The target is a TonB C-terminal domain-containing protein from an Oxalobacteraceae bacterium.

Target sequence: MFGSVDQDIGVTMYIDSWRQKVERNGNMNYRPSAPDGAREDPVVTVSIRSDGSVEEIAIVRSSGLPEIDNAVRRIVGLYARYGAFPPDLARRYDVIEIRRIWRFDDKLRIREEMR

Starting antibody Fv, numbered sequentially along each chain: VH: QVQLQQSGAELVKPGASVKLSCKASGYTFTKYLMYWVKQRPGQGLEWIGEIDTENGYTNFNEKFKSKATLTVDKSSSTAYMQLSSLTSEDSAVYYCTRAGPFGYWGQGTLVTVSA VL: DIQMTQSPASLSVSVGETVTITCRASENIYSILAWYQQKQGKSPQLLVYAADKLEDGVPSRFSGSGSGTQYSLKINSLQSEDFGSYYCQHRLEAPRTFGGGTKLEIK

Computed backbone of the complex, before any changes:
């Protein structure tokens, strides 16, 4: 167990709700073709302001495939409508950085990085 | 609160190298990317590149990929940019700025390349 | 790379006037765009994030708008402290390019 914003239950609940929405929208509306052979799962940071708006998208580790990296940006930017932070959370944080691995296989799954 | 304190002005000769520093305080250094920005006198802002402060991965504007090297020291919460093979075109103010909320900029470091 | 085309490059106006600065992106940036003000000799300061959200502490005479590839910053009832340079920036992907800037000068 690590001491950071990841220990805040309000942050954890918001990120989980966000993840479920993004996975649902991505799987419903968009699925890039995965070529045969090896690829990386991208590591993505999405900066969400307390009003639910996306301030920035950063692919900190590329998949190596433009189609997958572009799908990440499109799913976040086009198909997702995010809720504002609950008032208690908004008082503590103006922004949450959501850093996750995006796995595209039979469906989109957004997972924590291994530690 | 959040502060980005940059190293002092540099007067250097053509062909030399310089290493600029950006010390972060008031937040968890490894949770946010660090960006670097160039501004020549009387000119606009140019995005140089970014570094993932957790794992050292970088992305660059292609224009600067051979000019700039980005590193971090996690133990001191400090980001560095080394500029190599300096020419008069490199005379500028260089800013560090944190990813996420974009209101956190260093005060800038003036680099003057003079024969 | 996504190019940001900002206009006008300079503008000479009087206090009390309304100013509009525009940025065009070469492709959809999904409103992931910031506006900055920079005063002579100072670091840039954030005015607007996510195309139309005002940063805390920024006067309400500033407003952002737009979507897709077209974005604007509007300053209503210009004040003397508003003179300086203005930049847009997209934050969708690296390189996170800036517009060329708009220098706002007193007439």
């Amino acid at each position: 167990m690590f001491g950071s914003v990841d220990q805040d239950i309000g942050v954890t609940m918001y990120i989980d709700s966000w993840r479920q929405k993004v996975e649902r929208n991505g799987n419903m509306n968009y699925r890039p073709s995965a070529p045969d052979g090896a690829r990386e799962d991208p590591v993505v940071t999405v900066s969400i302001r307390s009003d639910g708006s996306v301030e920035e998208i950063a692919i900190v580790r590329s998949s190596g495939l433009p189609e997958i990296d572009n799908a990440v940006r499109r799913i976040v930017g086009l198909y997702a409508r995010y809720g504002a932070f609950p008032p208690d959370l908004a008082r503590r944080y103006d922004v949450i950085e959501i850093r996750r691995i995006w796995r595209f296989d039979d469906k989109l799954r957004i997972r924590e990085e291994m530690r | 609160q959040v502060q980005l304190q940059q190293s002092g002005a540099e007067l250097v000769k053509p062909g030399a190298s310089v290493k600029l520093s950006c010390k972060a305080s008031g937040y968890t250094f490894t949770k946010y990317l660090m960006y670097w920005v160039k501004q020549r006198p009387g000119q606009g802002l140019e995005w140089i590149g970014e570094i993932d402060t957790e794992n050292g991965y970088t992305n660059f504007n292609e224009k600067f990929k051979s000019k700039a090297t980005l590193t971090v020291d996690k133990s001191s919460s400090t980001a560095y940019m080394q500029l190599s093979s300096l020419t008069s075109e490199d005379s500028a103010v260089y800013y560090c700025t944190r990813a996420g909320p974009f209101g956190y900029w260093g005060q800038g470091t003036l680099v003057t390349v003079s024969a | 790379d996504i190019q940001m085309t900002q206009s006008p490059a300079s503008l000479s106006v009087s206090v009390g006037e309304t100013v509009t600065i525009t940025c065009r992106a070469s492709e959809n940036i999904y409103s992931i765009l910031a506006w900055y003000q920079q005063k002579q000799g100072k670091s840039p300061q954030l005015l607007v994030y996510a195309a139309d959200k005002l940063e805390d502490g920024v006067p309400s005479r500033f407003s952002g708008s737009g979507s897709g590839t077209q974005y604007s910053l509007k300053i209503n009832s210009l004040q003397s402290e508003d003179f300086g340079s203005y930049y847009c920036q997209h934050r969708l992907e690296a390189p996170r390019t800036f517009g060329g800037g708009t220098k706002l000068e007193i007439k």

All structures and binding outcomes here were computed, not measured.

## Trial 1

The first substitutions were heavy-chain K31R and P101R. Lys31 grazed target Glu97, and Pro101 rested on target Val95. Predicted binding improved, and this variant replaced the starting design as the reference. Arg31 stayed peripheral, while Arg101 formed a salt bridge with target Asp94, which probably outweighed its closeness to the like-charged target Arg49.

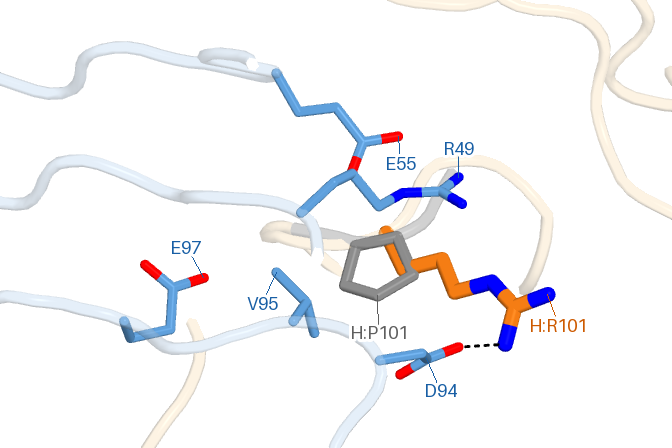
Heavy-chain P101R (old side chain gray, new orange) with target Arg49, Asp94 and Val95 (blue). These views use one predicted model apiece and draw its polar contacts as dashes; the text follows the consensus of the predictions, so the two can differ.

## Trial 2

Heavy-chain G100A and F102Y changed a glycine whose backbone hydrogen-bonded to target Glu56 and a phenylalanine lying against target Glu55 and Glu56. Predicted binding was essentially unchanged, so the reference stayed. Both new residues only brushed the target, and the contacts do not explain why this cost so little.

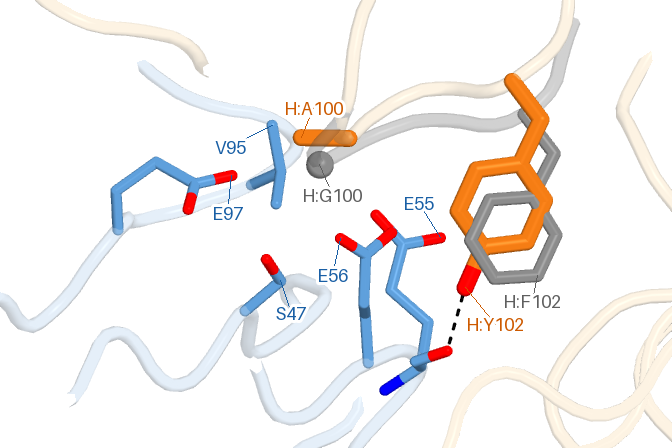
Heavy-chain G100A and F102Y with target Glu55 and Glu56.

## Trial 3

In the light chain, Y30A removed a ring touching target Arg74, Gly77 and Leu78, and L92W replaced a leucine touching target Arg73. Predicted affinity rose, and both were kept. Ala30 still met Gly77 and Leu78, while Trp92 spanned target Ile57, Arg73 and Leu78. The indole may have covered this partly hydrophobic patch better, though neither substitution was tested alone.

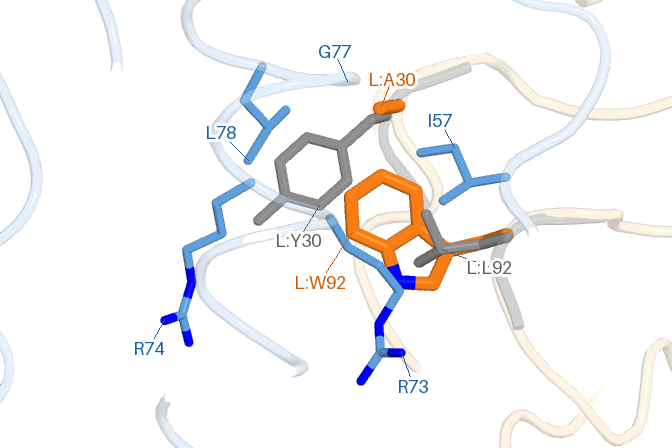
Light-chain Y30A and L92W with target Ile57, Arg73, Gly77 and Leu78.

## Trial 4

Heavy-chain D52S was paired with light-chain A50M. Asp52 touched target Val60 and salt-bridged to Arg99, while Ala50 skimmed target Ser53 and Val54. Predicted binding was far weaker than the reference's, with no reliable model of the complex. Serine cannot keep the charge pair, and methionine may have crowded the interface.

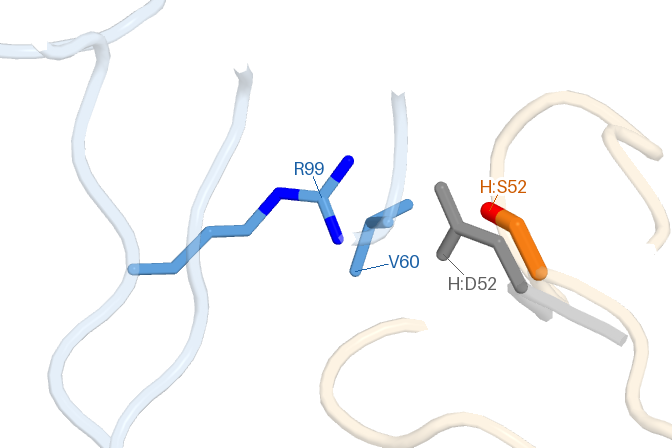
Heavy-chain D52S overlaid on the reference pose, with target Val60 and Arg99.

## Trial 5

Heavy-chain D52E lengthened the partner of target Arg99, alongside light-chain A30N and R91L. Ala30 touched target Gly77 and Leu78. Arg91 salt-bridged to target Glu56 and shared a backbone hydrogen bond with Ile57. Predicted affinity fell sharply, and the binding geometry became uncertain. Losing a positive charge beside Glu56 is one plausible cause.

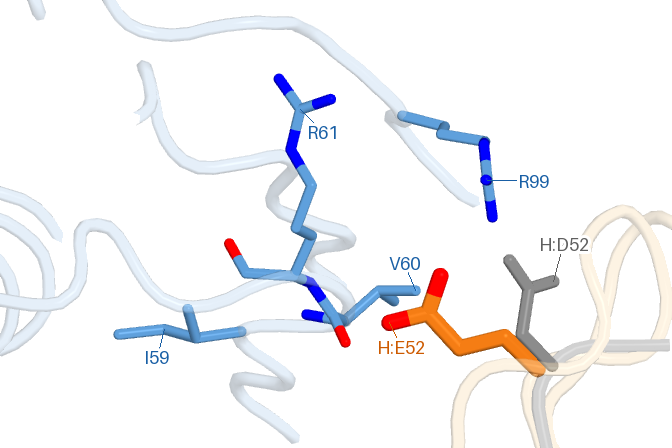
Heavy-chain D52E overlaid on the reference pose, with target Val60 and Arg99.

## Trial 6

Heavy-chain L33Y came with light-chain Y49F and R91N. Leu33 contacted target Val60, and Arg91 paired with target Glu56. Tyr49 lay against target Arg49 and Glu55 and hydrogen-bonded to Asp51. The variant was expected to be a much weaker binder and could not be placed reliably. Removing both a hydroxyl and a charge may have left target acids without partners.

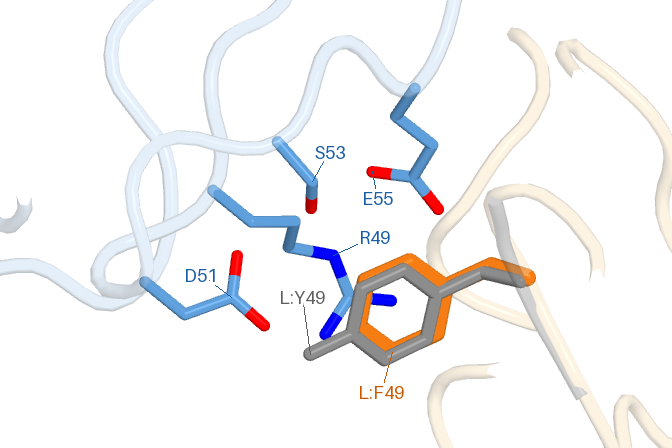
Light-chain Y49F overlaid on the reference pose, with target Arg49, Asp51 and Glu55.

## Trial 7

This trial combined heavy-chain R31K, Y57M and F102L. In the current reference, Arg31 salt-bridged to target Asp6, Tyr57 touched target Val60 and Arg61, and Phe102 touched target Glu55 and Glu56. Predicted binding was stronger, and all three were carried forward.

Lys31 kept the salt bridge, Met57 kept Arg61, and Leu102 kept the packing and backbone hydrogen bond to Glu55. Heavy-chain Arg101 also gained packing against target Asp94. Smaller side chains may have let the loops settle, but the contacts single out no cause.

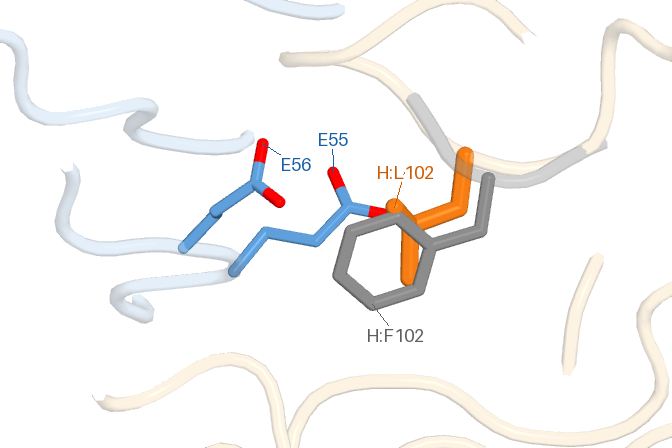
Heavy-chain F102L with target Glu55 and Glu56.

## Trial 8

Heavy-chain L33T joined light-chain Y49R and E93R. Leu33 touched target Val60, Tyr49 hydrogen-bonded to target Asp51, and Glu93 salt-bridged to target Arg73. The set was predicted to destabilize the complex severely.

The pose shifted, Thr33 made no lasting contact, and heavy-chain contacts with target Asp6, Val60 and Arg61 were lost. Light-chain Arg49 gained a salt bridge to Asp51, but the new arginines sat beside target Arg49 and Arg73, suggesting repulsion.

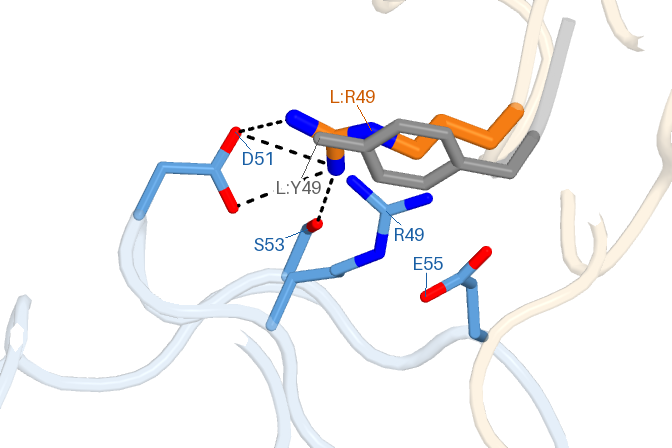
Light-chain Y49R with target Arg49, Asp51, Ser53 and Glu55.

## Trial 9

Light-chain I32A, Y49W and E93S came next. Ile32 nestled against target Val54 and Ile57, while Tyr49 and Glu93 engaged target Asp51 and Arg73, respectively. Predicted binding was greatly reduced, leaving no dependable structure. Lost hydrophobic packing, a lost salt bridge and tryptophan's bulk could each have contributed.

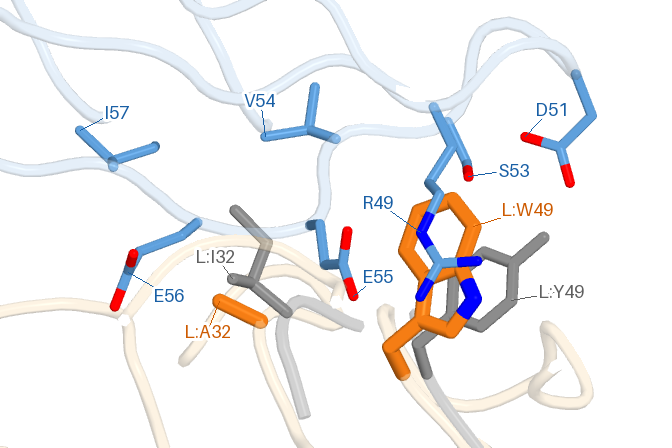
Light-chain I32A and Y49W overlaid on the reference pose, with target Asp51, Val54 and Ile57.

## Trial 10

Light-chain W92Y and R96F both altered CDR-L3. Trp92 covered target Ile57 and Arg73. Arg96 salt-bridged to target Glu56, touched Ala58 and hydrogen-bonded to the Ile57 backbone. Predicted affinity fell steeply, and no clear binding mode emerged. Phenylalanine can make neither of arginine's polar interactions, which probably contributed.

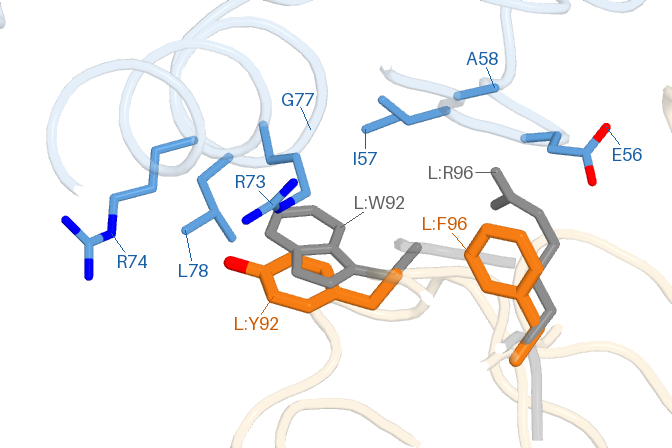
Light-chain W92Y and R96F overlaid on the reference pose, with target Glu56, Ile57 and Arg73.

## Trial 11

Light-chain R91Y and R96Y replaced both arginines paired with target Glu56. This variant was expected to be a far weaker binder, and its placement was unresolved. Tyrosine can donate a hydrogen bond but is neutral, so the result suggests that Glu56 favors a positive partner.

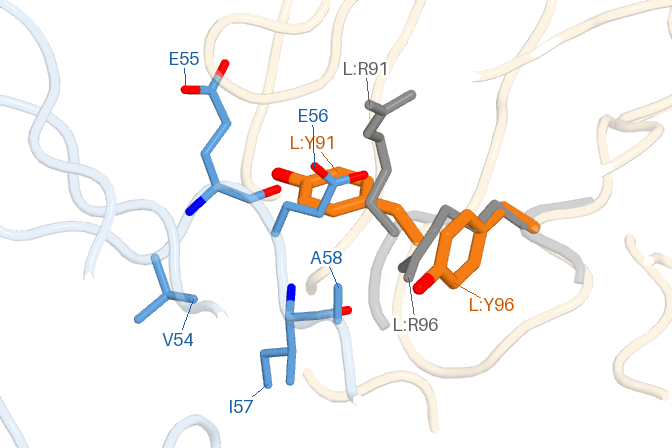
Light-chain R91Y and R96Y overlaid on the reference pose, with target Glu56, Ile57 and Ala58.

## Trial 12

Heavy-chain G100N accompanied light-chain Y49R. The Gly100 backbone hydrogen-bonded to target Glu56, and Tyr49 to target Asp51. Predicted binding was much weaker, without a trustworthy pose. Asparagine may not fit where alanine had been tolerated, or the new arginine may have been repelled by target Arg49.

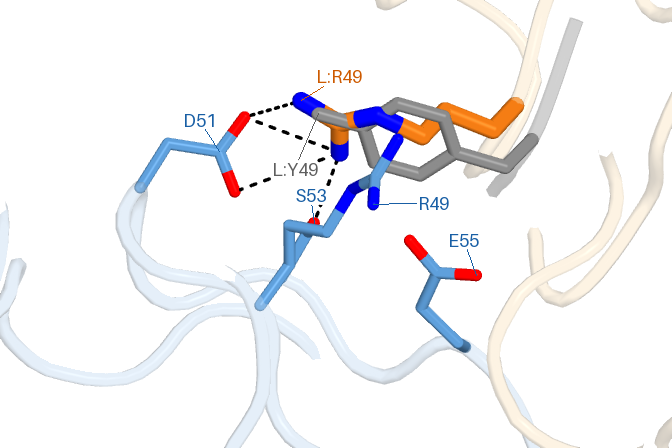
Light-chain Y49R with target Arg49, Asp51 and Glu55.

## Trial 13

Heavy-chain Y32F and L102F were tried with light-chain I32V. Tyr32 touched target Glu97, Leu102 target Glu55, and Ile32 target Val54 and Ile57. Together they were predicted to destabilize the complex greatly.

Both phenylalanines kept their predecessors' packing partners, but Val32 touched target Glu56 instead of the hydrophobic pair. That loss is a reasonable suspect, since earlier references carried Phe102, although here Phe102 also lacked the backbone hydrogen bond to Glu55.

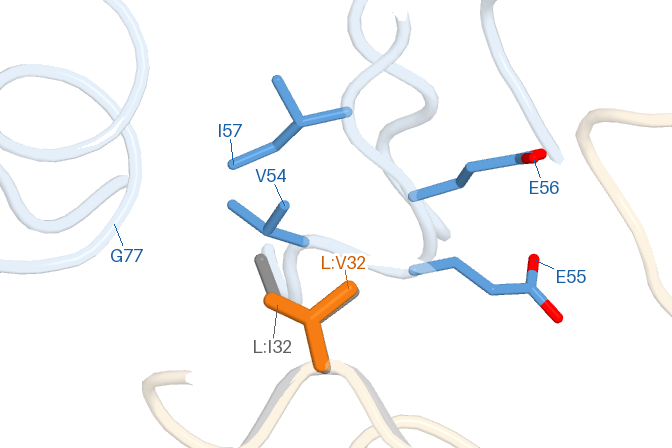
Light-chain I32V with target Val54, Glu56 and Ile57.

## Trial 14

Light-chain I32F, W92L and R96L changed residues surrounding target Ile57, which also contacted target Val54, Arg73 and Glu56, respectively. Predicted affinity fell far below the reference's, and the new contacts could not be assigned. Removing Arg96's charge is again a likely factor, perhaps with crowding by Phe32.

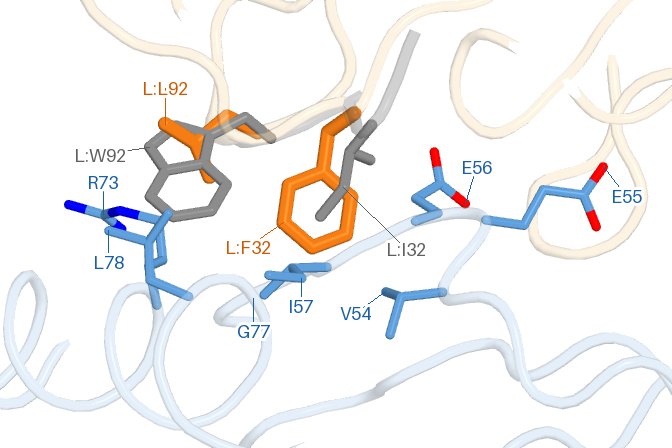
Light-chain I32F and W92L overlaid on the reference pose, with target Val54, Ile57 and Arg73.

## Trial 15

Heavy-chain K31A, Y32R and L102H replaced the partners of target Asp6, Glu97 and Glu55, respectively. Predicted binding was reduced. Arg32 gained a salt bridge to Glu97 and His102 a hydrogen bond to the Glu55 backbone, but Ala31 lost Asp6, and heavy-chain Asp52 lost target Val60. The new polar contacts apparently did not repay those losses.

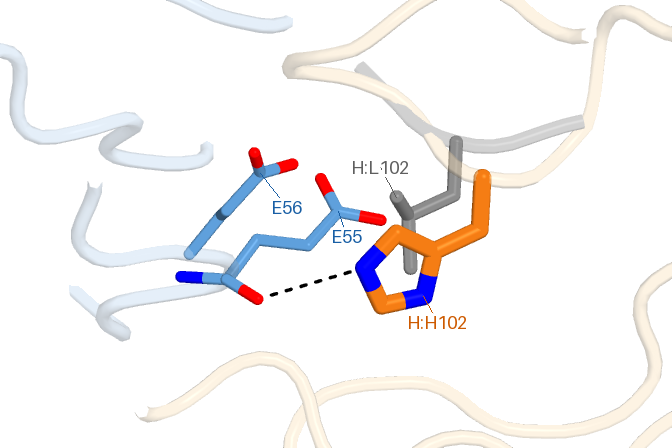
Heavy-chain L102H with target Glu55 and Glu56.

## What the predictions favor

The best design came from trial 7 and was expected to be a far stronger binder than the start, with a confidently modelled interface. It carried heavy-chain Y57M, P101R and F102L plus light-chain Y30A and L92W, with heavy-chain position 31 back at lysine.

Final sequence: VH: QVQLQQSGAELVKPGASVKLSCKASGYTFTKYLMYWVKQRPGQGLEWIGEIDTENGMTNFNEKFKSKATLTVDKSSSTAYMQLSSLTSEDSAVYYCTRAGRLGYWGQGTLVTVSA VL: DIQMTQSPASLSVSVGETVTITCRASENIASILAWYQQKQGKSPQLLVYAADKLEDGVPSRFSGSGSGTQYSLKINSLQSEDFGSYYCQHRWEAPRTFGGGTKLEIK

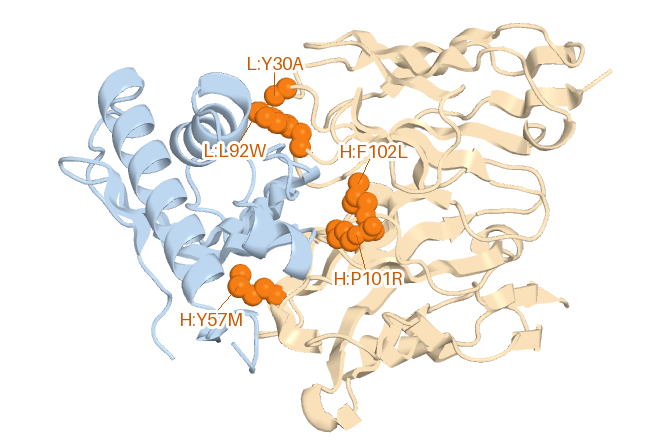
The final complex, with the target pale blue, the binder pale orange and side chains that differ from the start as orange spheres.

The predictions favored surrounding target Glu56 with positive charge from light-chain Arg91 and Arg96, plus hydrogen bonds from heavy-chain Tyr35 and the Gly100 backbone. Nearby, they favored light-chain Ile32 on hydrophobic target Val54 and Ile57, light-chain Tyr49 hydrogen-bonding to target Asp51, and a large aromatic at light-chain 92 together with a small residue at 30. Nonaromatic hydrophobic residues suited heavy-chain 33, 57 and 102.

Charge pairs completed the interface: heavy-chain Lys31, Asp52 and Arg101 met target Asp6, Arg99 and Asp94, while light-chain Glu55 and Glu93 met target Arg49 and Arg73.

Because substitutions always came in groups, these single-position preferences are inferences. The predictions argue most consistently against neutralizing light-chain Arg91 or Arg96, resizing light-chain Ile32, or replacing light-chain Tyr49, light-chain Glu93 or heavy-chain Asp52.